Interviewer: This site on serine acetyltransferase mixes arginines with leucines and aromatic rings, so a binder has to accommodate positive charge and nonpolar surface side by side. We begin with an 84-residue minibinder.

The target: MISSRKDYLEYLRADSIARKRNRGIFCISFDKVWVFQRRMRRLEYLTNCRKNRVARMVAAYQYNRLGRELGFSIPINVFGPGLSIAHHGTIAINGGTSVGCNCRLHVCVNIGTAAGKLSDAPRIGDNCYIAPGVKMFGKIEIGDNTVIGANAVVNKSFSEGNCTIGGIPAKVISKKSSEGIITKGFKKPDE

The starting binder: SRMFMVLYNDDLIAMLNVDESGKVLYFDDYDDFGISAELISATKNSATLILTKLKNGKKVTATIEAKSDDDDGYADVDDLDDDN

This is the structural model for those sequences.
């Protein structure tokens, strides 16, 4: 979570690096997703670190308006640094969700609470790849370096990480990690 | 490589990345905040931009310098506020 101006600059840097792997000529020309990510980090900074209520309200309006245009329902303070959202399209994430650094996030993804358990949301580790169409719900944990395959329905924990999960319902389908699939924009201290 | 960032009212309005020779690998101008940026020159340790406030055309020159070999450079540009 952004807790200082130094964190804010690090998150912007990390997000920028993470997205370079996904830049083609087409993406460079029409990158409103990058605008959205910058507005997310600015709103996080203003909310967590600053006391200017008017600036925060204007930033929140701008963030939410662009989110609706792109199909994104993504609360602030969910994603660690190095986020890479692949494309515009429907994404809906519950604000209780926690995601580590260097997440690669695709579209048609829903991450929410279990029915009747409105406060229970997933905790997702570092360096995870979330493929298109993933549905994830409940008080579950996903370990670091996990690939979540397209259209997977994830209703239980996979806390060890370093694997690929997929299917309906999801199960471990290989021991292949996210290494080589994601671009790491953020390097943790002492790692 | 080295990254330079320009901010206005806590908005990131421009970013560039240069290699060890000062060659610009990437320059990104974010005019969706009512300010455009034009890169004039860069070295491995500095960058110079012209910033234009789109509302009234006011221009300022911003120079960003890295403090050490390991640091990224950044600048906050307050001069554009004068024309509010």

How do they meet?

Designer: Every structure and outcome here comes from computation, not from an assay. The binder's strands lay M3, L7, L12, M15 and Y74 against a target helix, while its acidic residues, including D10, D32 and D76, pair with target arginines.

Interviewer: Does the binder hold the target better with L12I/Y30K?

Designer: No, it is predicted to be far worse. Binder L12 originally rests on target L12, and binder Y30 lies against target W34 and R38, hydrogen-bonding to the tryptophan. The variant has no reliable placement. Lysine may repel the arginine, or isoleucine's branching may fit poorly.

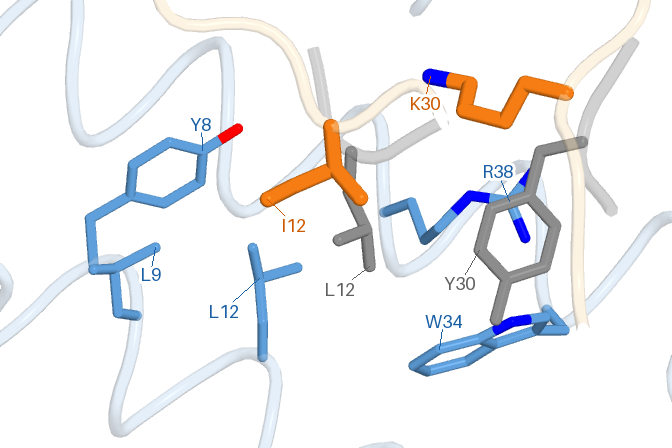
L12I/Y30K, with old side chains gray, new ones orange, and target residues including L12, W34 and R38 blue. Only one of the repeated predictions is pictured each time, with dashes for its possible hydrogen bonds; the text counts only contacts that most of the models share.

Interviewer: Is binding preserved, improved or reduced following F33E/Y74N?

Designer: Improved, in the prediction, so this becomes the working design. Binder F33 only grazes target R38 and R39, whereas E33 forms a salt bridge with R39, replacing the one from binder D32. Binder N74 contacts target L9, as the tyrosine does. Elsewhere, binder D28 gains a bridge to target K20 and binder D11 loses its bridge to target R42. An acid plausibly suits these arginines, but either swap could be responsible.

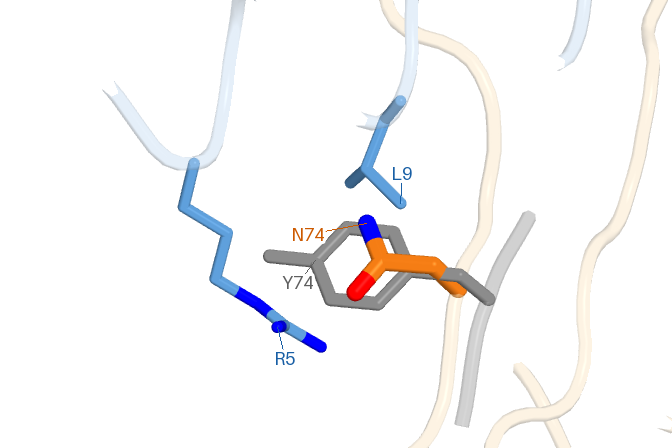
Y74N beside target R5 and L9.

Interviewer: My colleague thinks M5L/D28N binds more poorly than the working design. Is that so?

Designer: Yes, the prediction agrees. Binder L5 keeps methionine's contact with target L9 and adds R13, but neutral N28 gives up the bridge to target K20, and the binder shifts. The lost charge may outweigh the added packing.

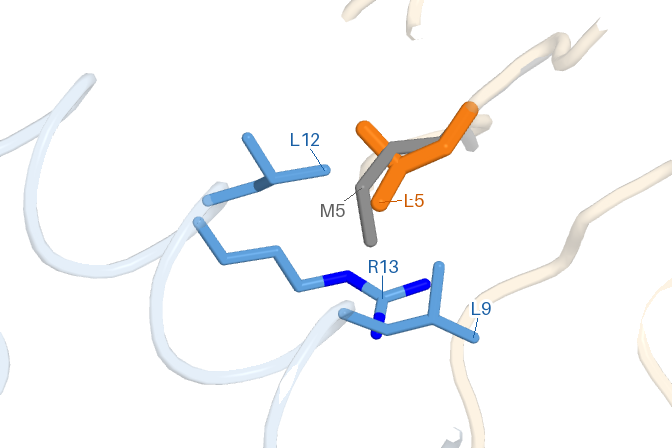
M5L beside target L9, L12 and R13.

Interviewer: Does Y26S/D76G make the binder stick better?

Designer: No, modelled binding is much worse, with no dependable arrangement of the pair. The swaps remove a ring resting on target K20 and an acid paired with target R5. Glycine may also loosen its strand.

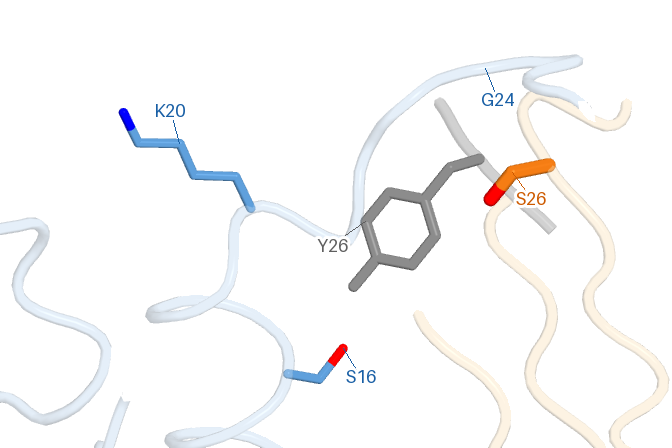
Y26S with target S16, K20 and G24.

Interviewer: How would you rate M3L/M5F?

Designer: Very harmful, by the prediction. Binder M3 touches target R13 and I17, but L3 reaches only R13. Binder F5 adds target R13 to the existing L9 contact, yet the binder moves, and its N9 and D10 lose their backbone hydrogen bonds with target R42. Flexible methionines may fit this helix more easily.

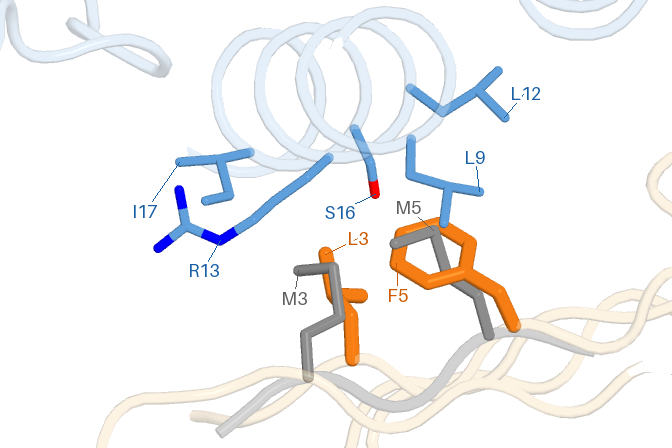
M3L/M5F along target L9, R13 and I17.

Interviewer: Does it bind better with M3Y/Y26Q?

Designer: No, the computed outcome is about the same, so the working design stands. Binder Y3 keeps methionine's contacts with target R13 and I17. Binder Q26 leaves target K20 and merely brushes R21 and R23, and binder D28 loses its bridge. Position 3 seems to tolerate a ring that reaches both partners.

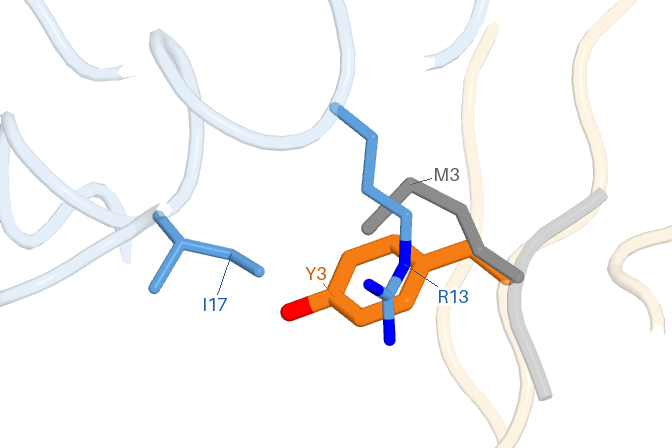
M3Y with target R13 and I17.

Interviewer: Does E65Q/N74Y preserve, improve or reduce binding?

Designer: It reduces predicted binding. Binder position 65 has no stable target contact in either form, and position 74 meets target L9 in both. The bridge from binder D28 to target K20 disappears, but that also happens harmlessly in the previous step, so the contacts don't explain this result.

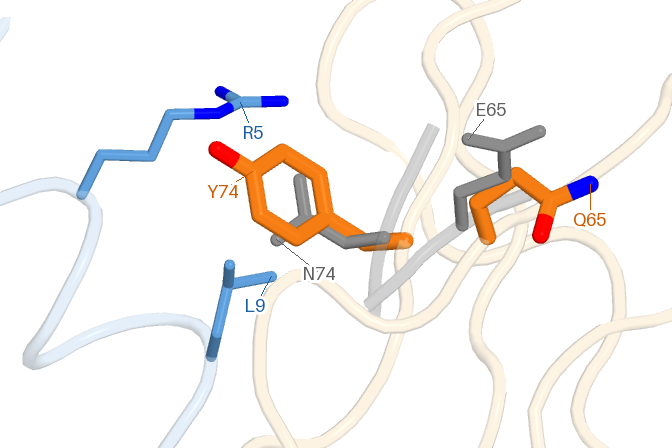
E65Q/N74Y, shown with target R5 and L9.

Interviewer: My colleague expects weaker binding from L7F/D11P. Do you?

Designer: Yes, it is expected to be far weaker, and the binder finds no convincing position. Its L7 normally sits on target L9, and its D11 against target R42. Phenylalanine may crowd the helix, while proline removes a backbone hydrogen-bond donor and may distort the strand.

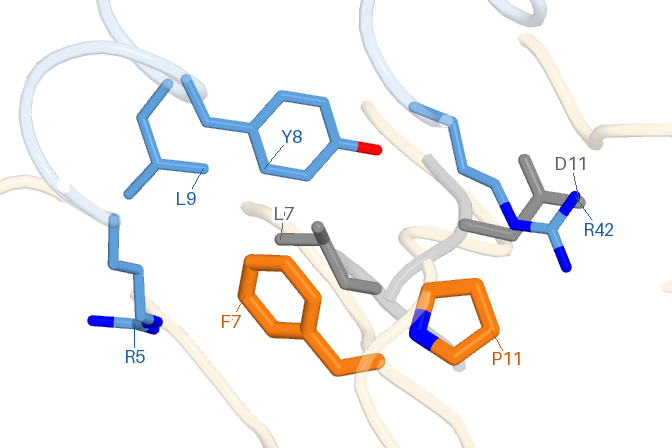
L7F/D11P with target Y8, L9 and R42.

Interviewer: Would L7I/D10L tighten the binder's grip?

Designer: No, it worsens predicted binding. Binder I7 still meets target L9. Binder L10 packs against target R42, Y45 and L46 and keeps the backbone bond with Y8, but loses aspartate's bridges to R5 and R50 and its backbone bond with R42. The binder also shifts. Nonpolar contact appears a poor substitute for charge here.

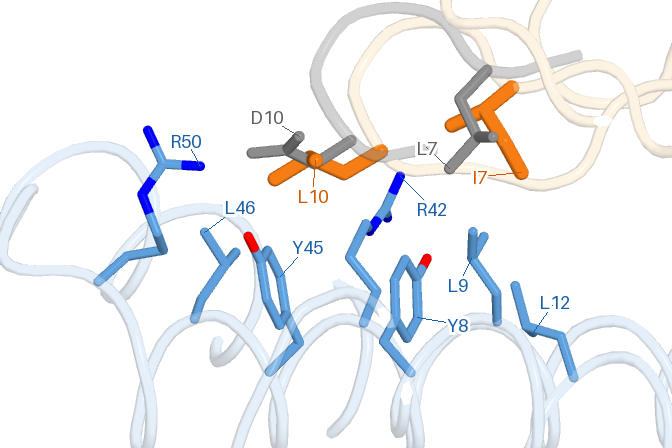
L7I/D10L among target L9, R42, Y45, L46 and R50.

Interviewer: What is your rating of L7S/N74Y?

Designer: Most likely very harmful, with no trustworthy complex predicted. Both binder positions contact target L9 beforehand. Small, polar serine probably covers that leucine poorly, though the restored tyrosine may contribute too.

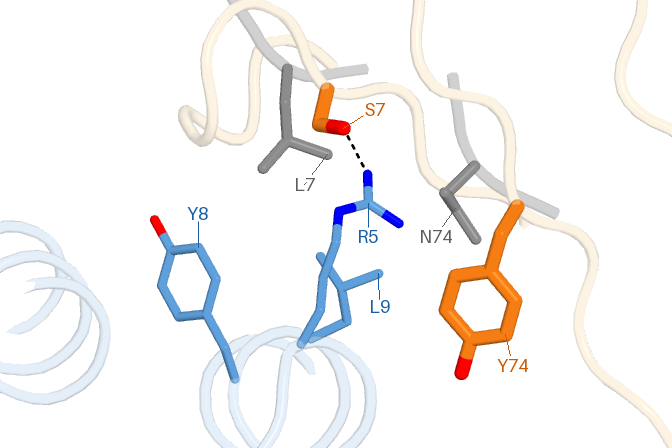
L7S/N74Y with target R5, Y8 and L9.

Interviewer: Is the target bound better with Y26W/D32E?

Designer: Yes, better in the prediction, and both swaps enter the working design. Binder D32 bridges only to target R38, whereas E32, one carbon longer, reaches both R38 and R39. Binder W26 gives up tyrosine's packing against target K20 and just skims S16 and R23. Binder M5 also gains target R13, and binder D10 gains target L46. The double bridge is an appealing explanation, but this step doesn't isolate it.

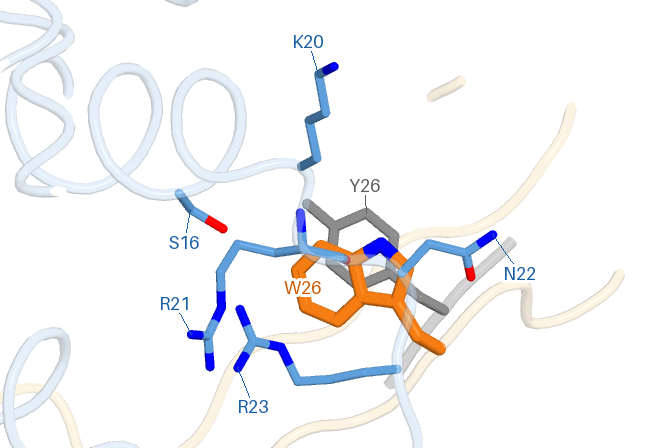
Y26W near target S16, K20 and R23.

Interviewer: After N9D/L12M, is binding preserved, improved or reduced?

Designer: Sharply reduced, as modelled. Binder D9 retains the backbone bond with target R42, and binder M12 keeps target L12 while adding R38. However, binder E32 loses its bridge to target R39. Methionine might disturb that arginine pair, though the contacts hardly account for so large a drop.

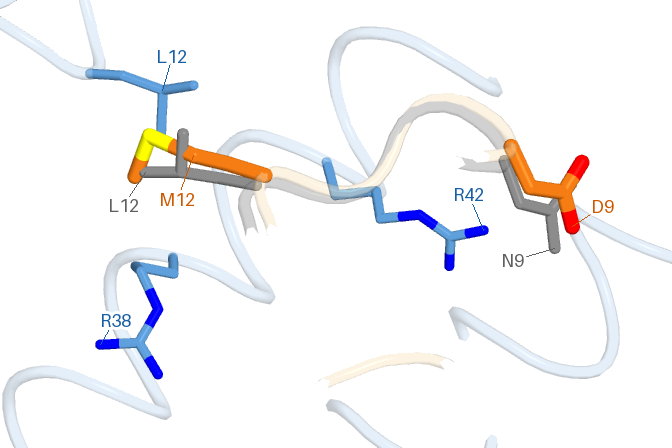
N9D/L12M with target L12, R38 and R42.

Interviewer: Is my colleague justified in thinking E20G/Y30D binds more poorly?

Designer: Yes, it is predicted to bind far more poorly, and its placement is uncertain. Binder E20 has no lasting target contact, but binder Y30 lies against target I28, W34 and R38. Aspartate probably cannot replace that broad surface, even with an arginine nearby.

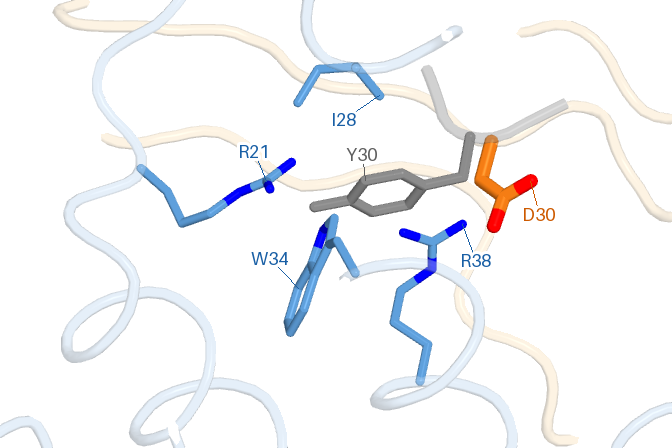
Y30D, laid onto the earlier design's pose, with target I28, W34 and R38.

Interviewer: Does L7S/D11A help it stick?

Designer: No, computed binding is much worse. Binder A11 still touches target R42, as the aspartate does. Binder L7 covers target Y8 and L9, but S7 scarcely reaches R5 and L9, and binder M5 loses target R13. Both steps containing L7S fare badly, which suggests this position needs nonpolar bulk.

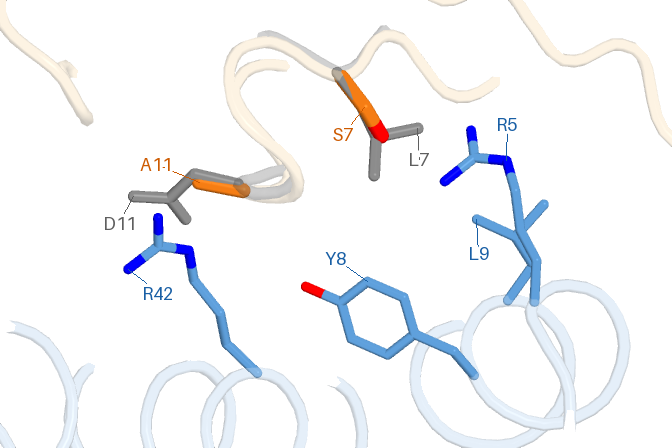
L7S/D11A beside target Y8, L9 and R42.

Interviewer: How do you judge M15L/D76N?

Designer: Strongly harmful, the prediction says. Binder M15 rests on target S16, which the shorter leucine hardly reaches. Binder N76 resembles aspartate in shape but lacks its charge, and the bridge to target R5 goes. Binder D10 also loses target L46, and binder E32 loses target R39. Either swap could drive the decline.

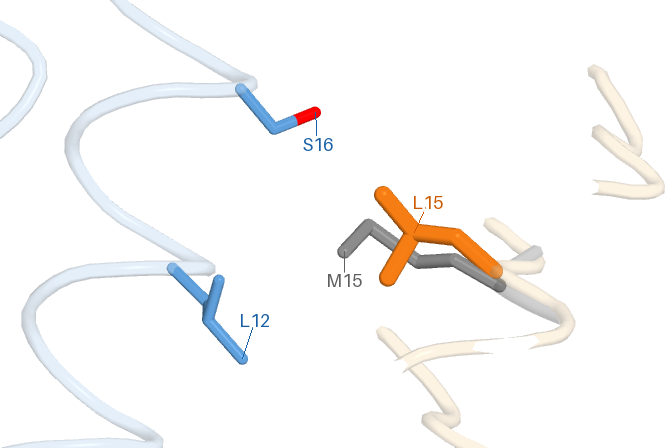
M15L with target L12 and S16.

Interviewer: Does D11E/N74G give better binding?

Designer: No, worse, as predicted. Binder E11 lies against target R42 just as D11 does, while G74 loses most of asparagine's contact with target L9. Binder M5 also slips off target R13. Having no side chain at binder position 74 may leave that leucine less covered.

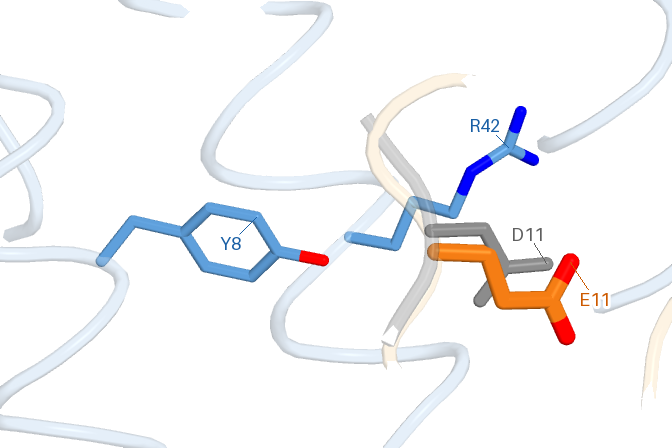
D11E beside target Y8 and R42.

Interviewer: Does binding hold, rise or fall with D29E/Y30W?

Designer: It is predicted to fall steeply. Binder position 29 goes from no consistent contact to brushing target S29. Binder W30 keeps target W34 and R38 but trades I28 for S29. Farther away, binder M5 and D10 lose target R13 and L46, respectively. The larger ring may seat the binder less well.

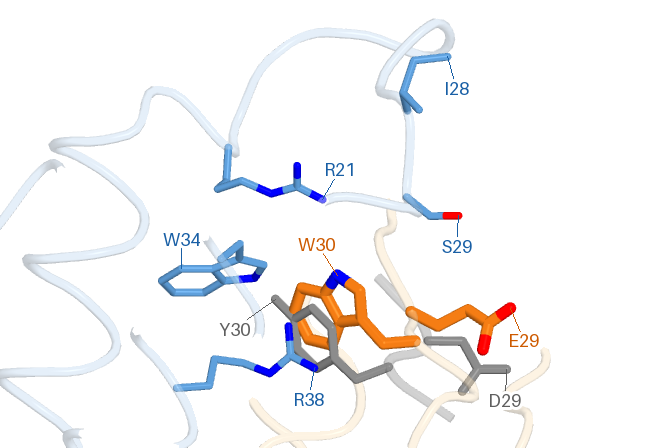
D29E/Y30W with target I28, S29, W34 and R38.

Interviewer: My colleague suspects D10W/L12Y weakens binding. What is your view?

Designer: The prediction agrees: it is far weaker, with no credible bound position. Binder D10's bridge to target R50 cannot survive the swap, and tyrosine adds bulk where binder L12 meets target L12. These rings may simply be too large.

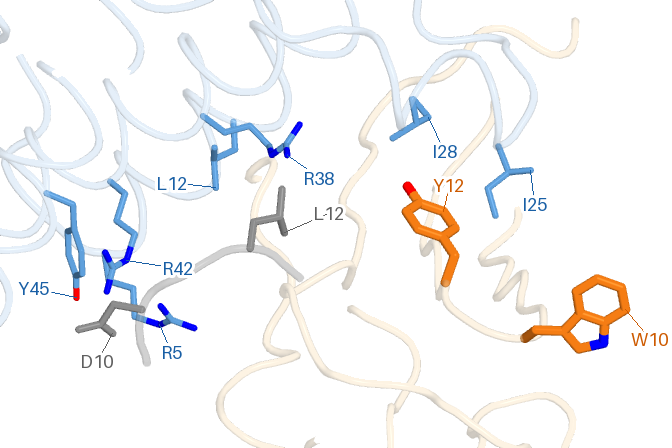
D10W/L12Y, laid onto the earlier design's pose, with target residues including L12, R42 and Y45.

Interviewer: Which design comes out best overall?

Designer: The one carrying Y26W/D32E/F33E/Y74N. It is predicted to bind far better than the start, with a confidently modelled interface.

Its sequence: SRMFMVLYNDDLIAMLNVDESGKVLWFDDYDEEGISAELISATKNSATLILTKLKNGKKVTATIEAKSDDDDGNADVDDLDDDN

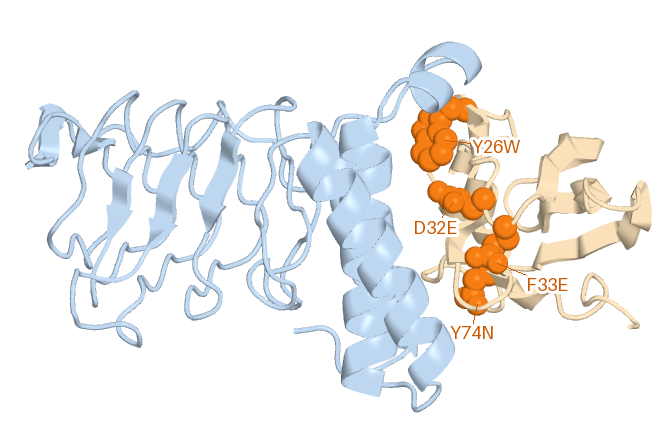
The final complex, with the target pale blue, the binder pale orange, and side chains that differ from the start as orange spheres.

Interviewer: What does this target want from a binder?

Designer: The predictions favor a nonpolar strip fitted to the target helix. Binder M3, M5 and L7 cover target Y8, L9, R13 and I17, binder L12 meets target L12, and binder M15 reaches target S16. At binder position 74, designs with asparagine fare better than those with tyrosine or glycine. At position 30, tyrosine appears to suit target I28, W34 and R38.

Around that strip, they favor acids within reach of arginines: binder D10 for target R50, E32 for R38 and R39, D72 for R13, and D76 for R5. The binder's N9 and D10 loop adds backbone hydrogen bonds with target R42 and Y8.

Because swaps come in pairs, each position's preference is an inference. Still, the predictions argue against neutralizing binder D10, D28 or D76, shrinking L7, putting rings at 7 or 12, replacing Y30 with a charged residue or a larger ring, and placing glycine or proline in the contacting strands.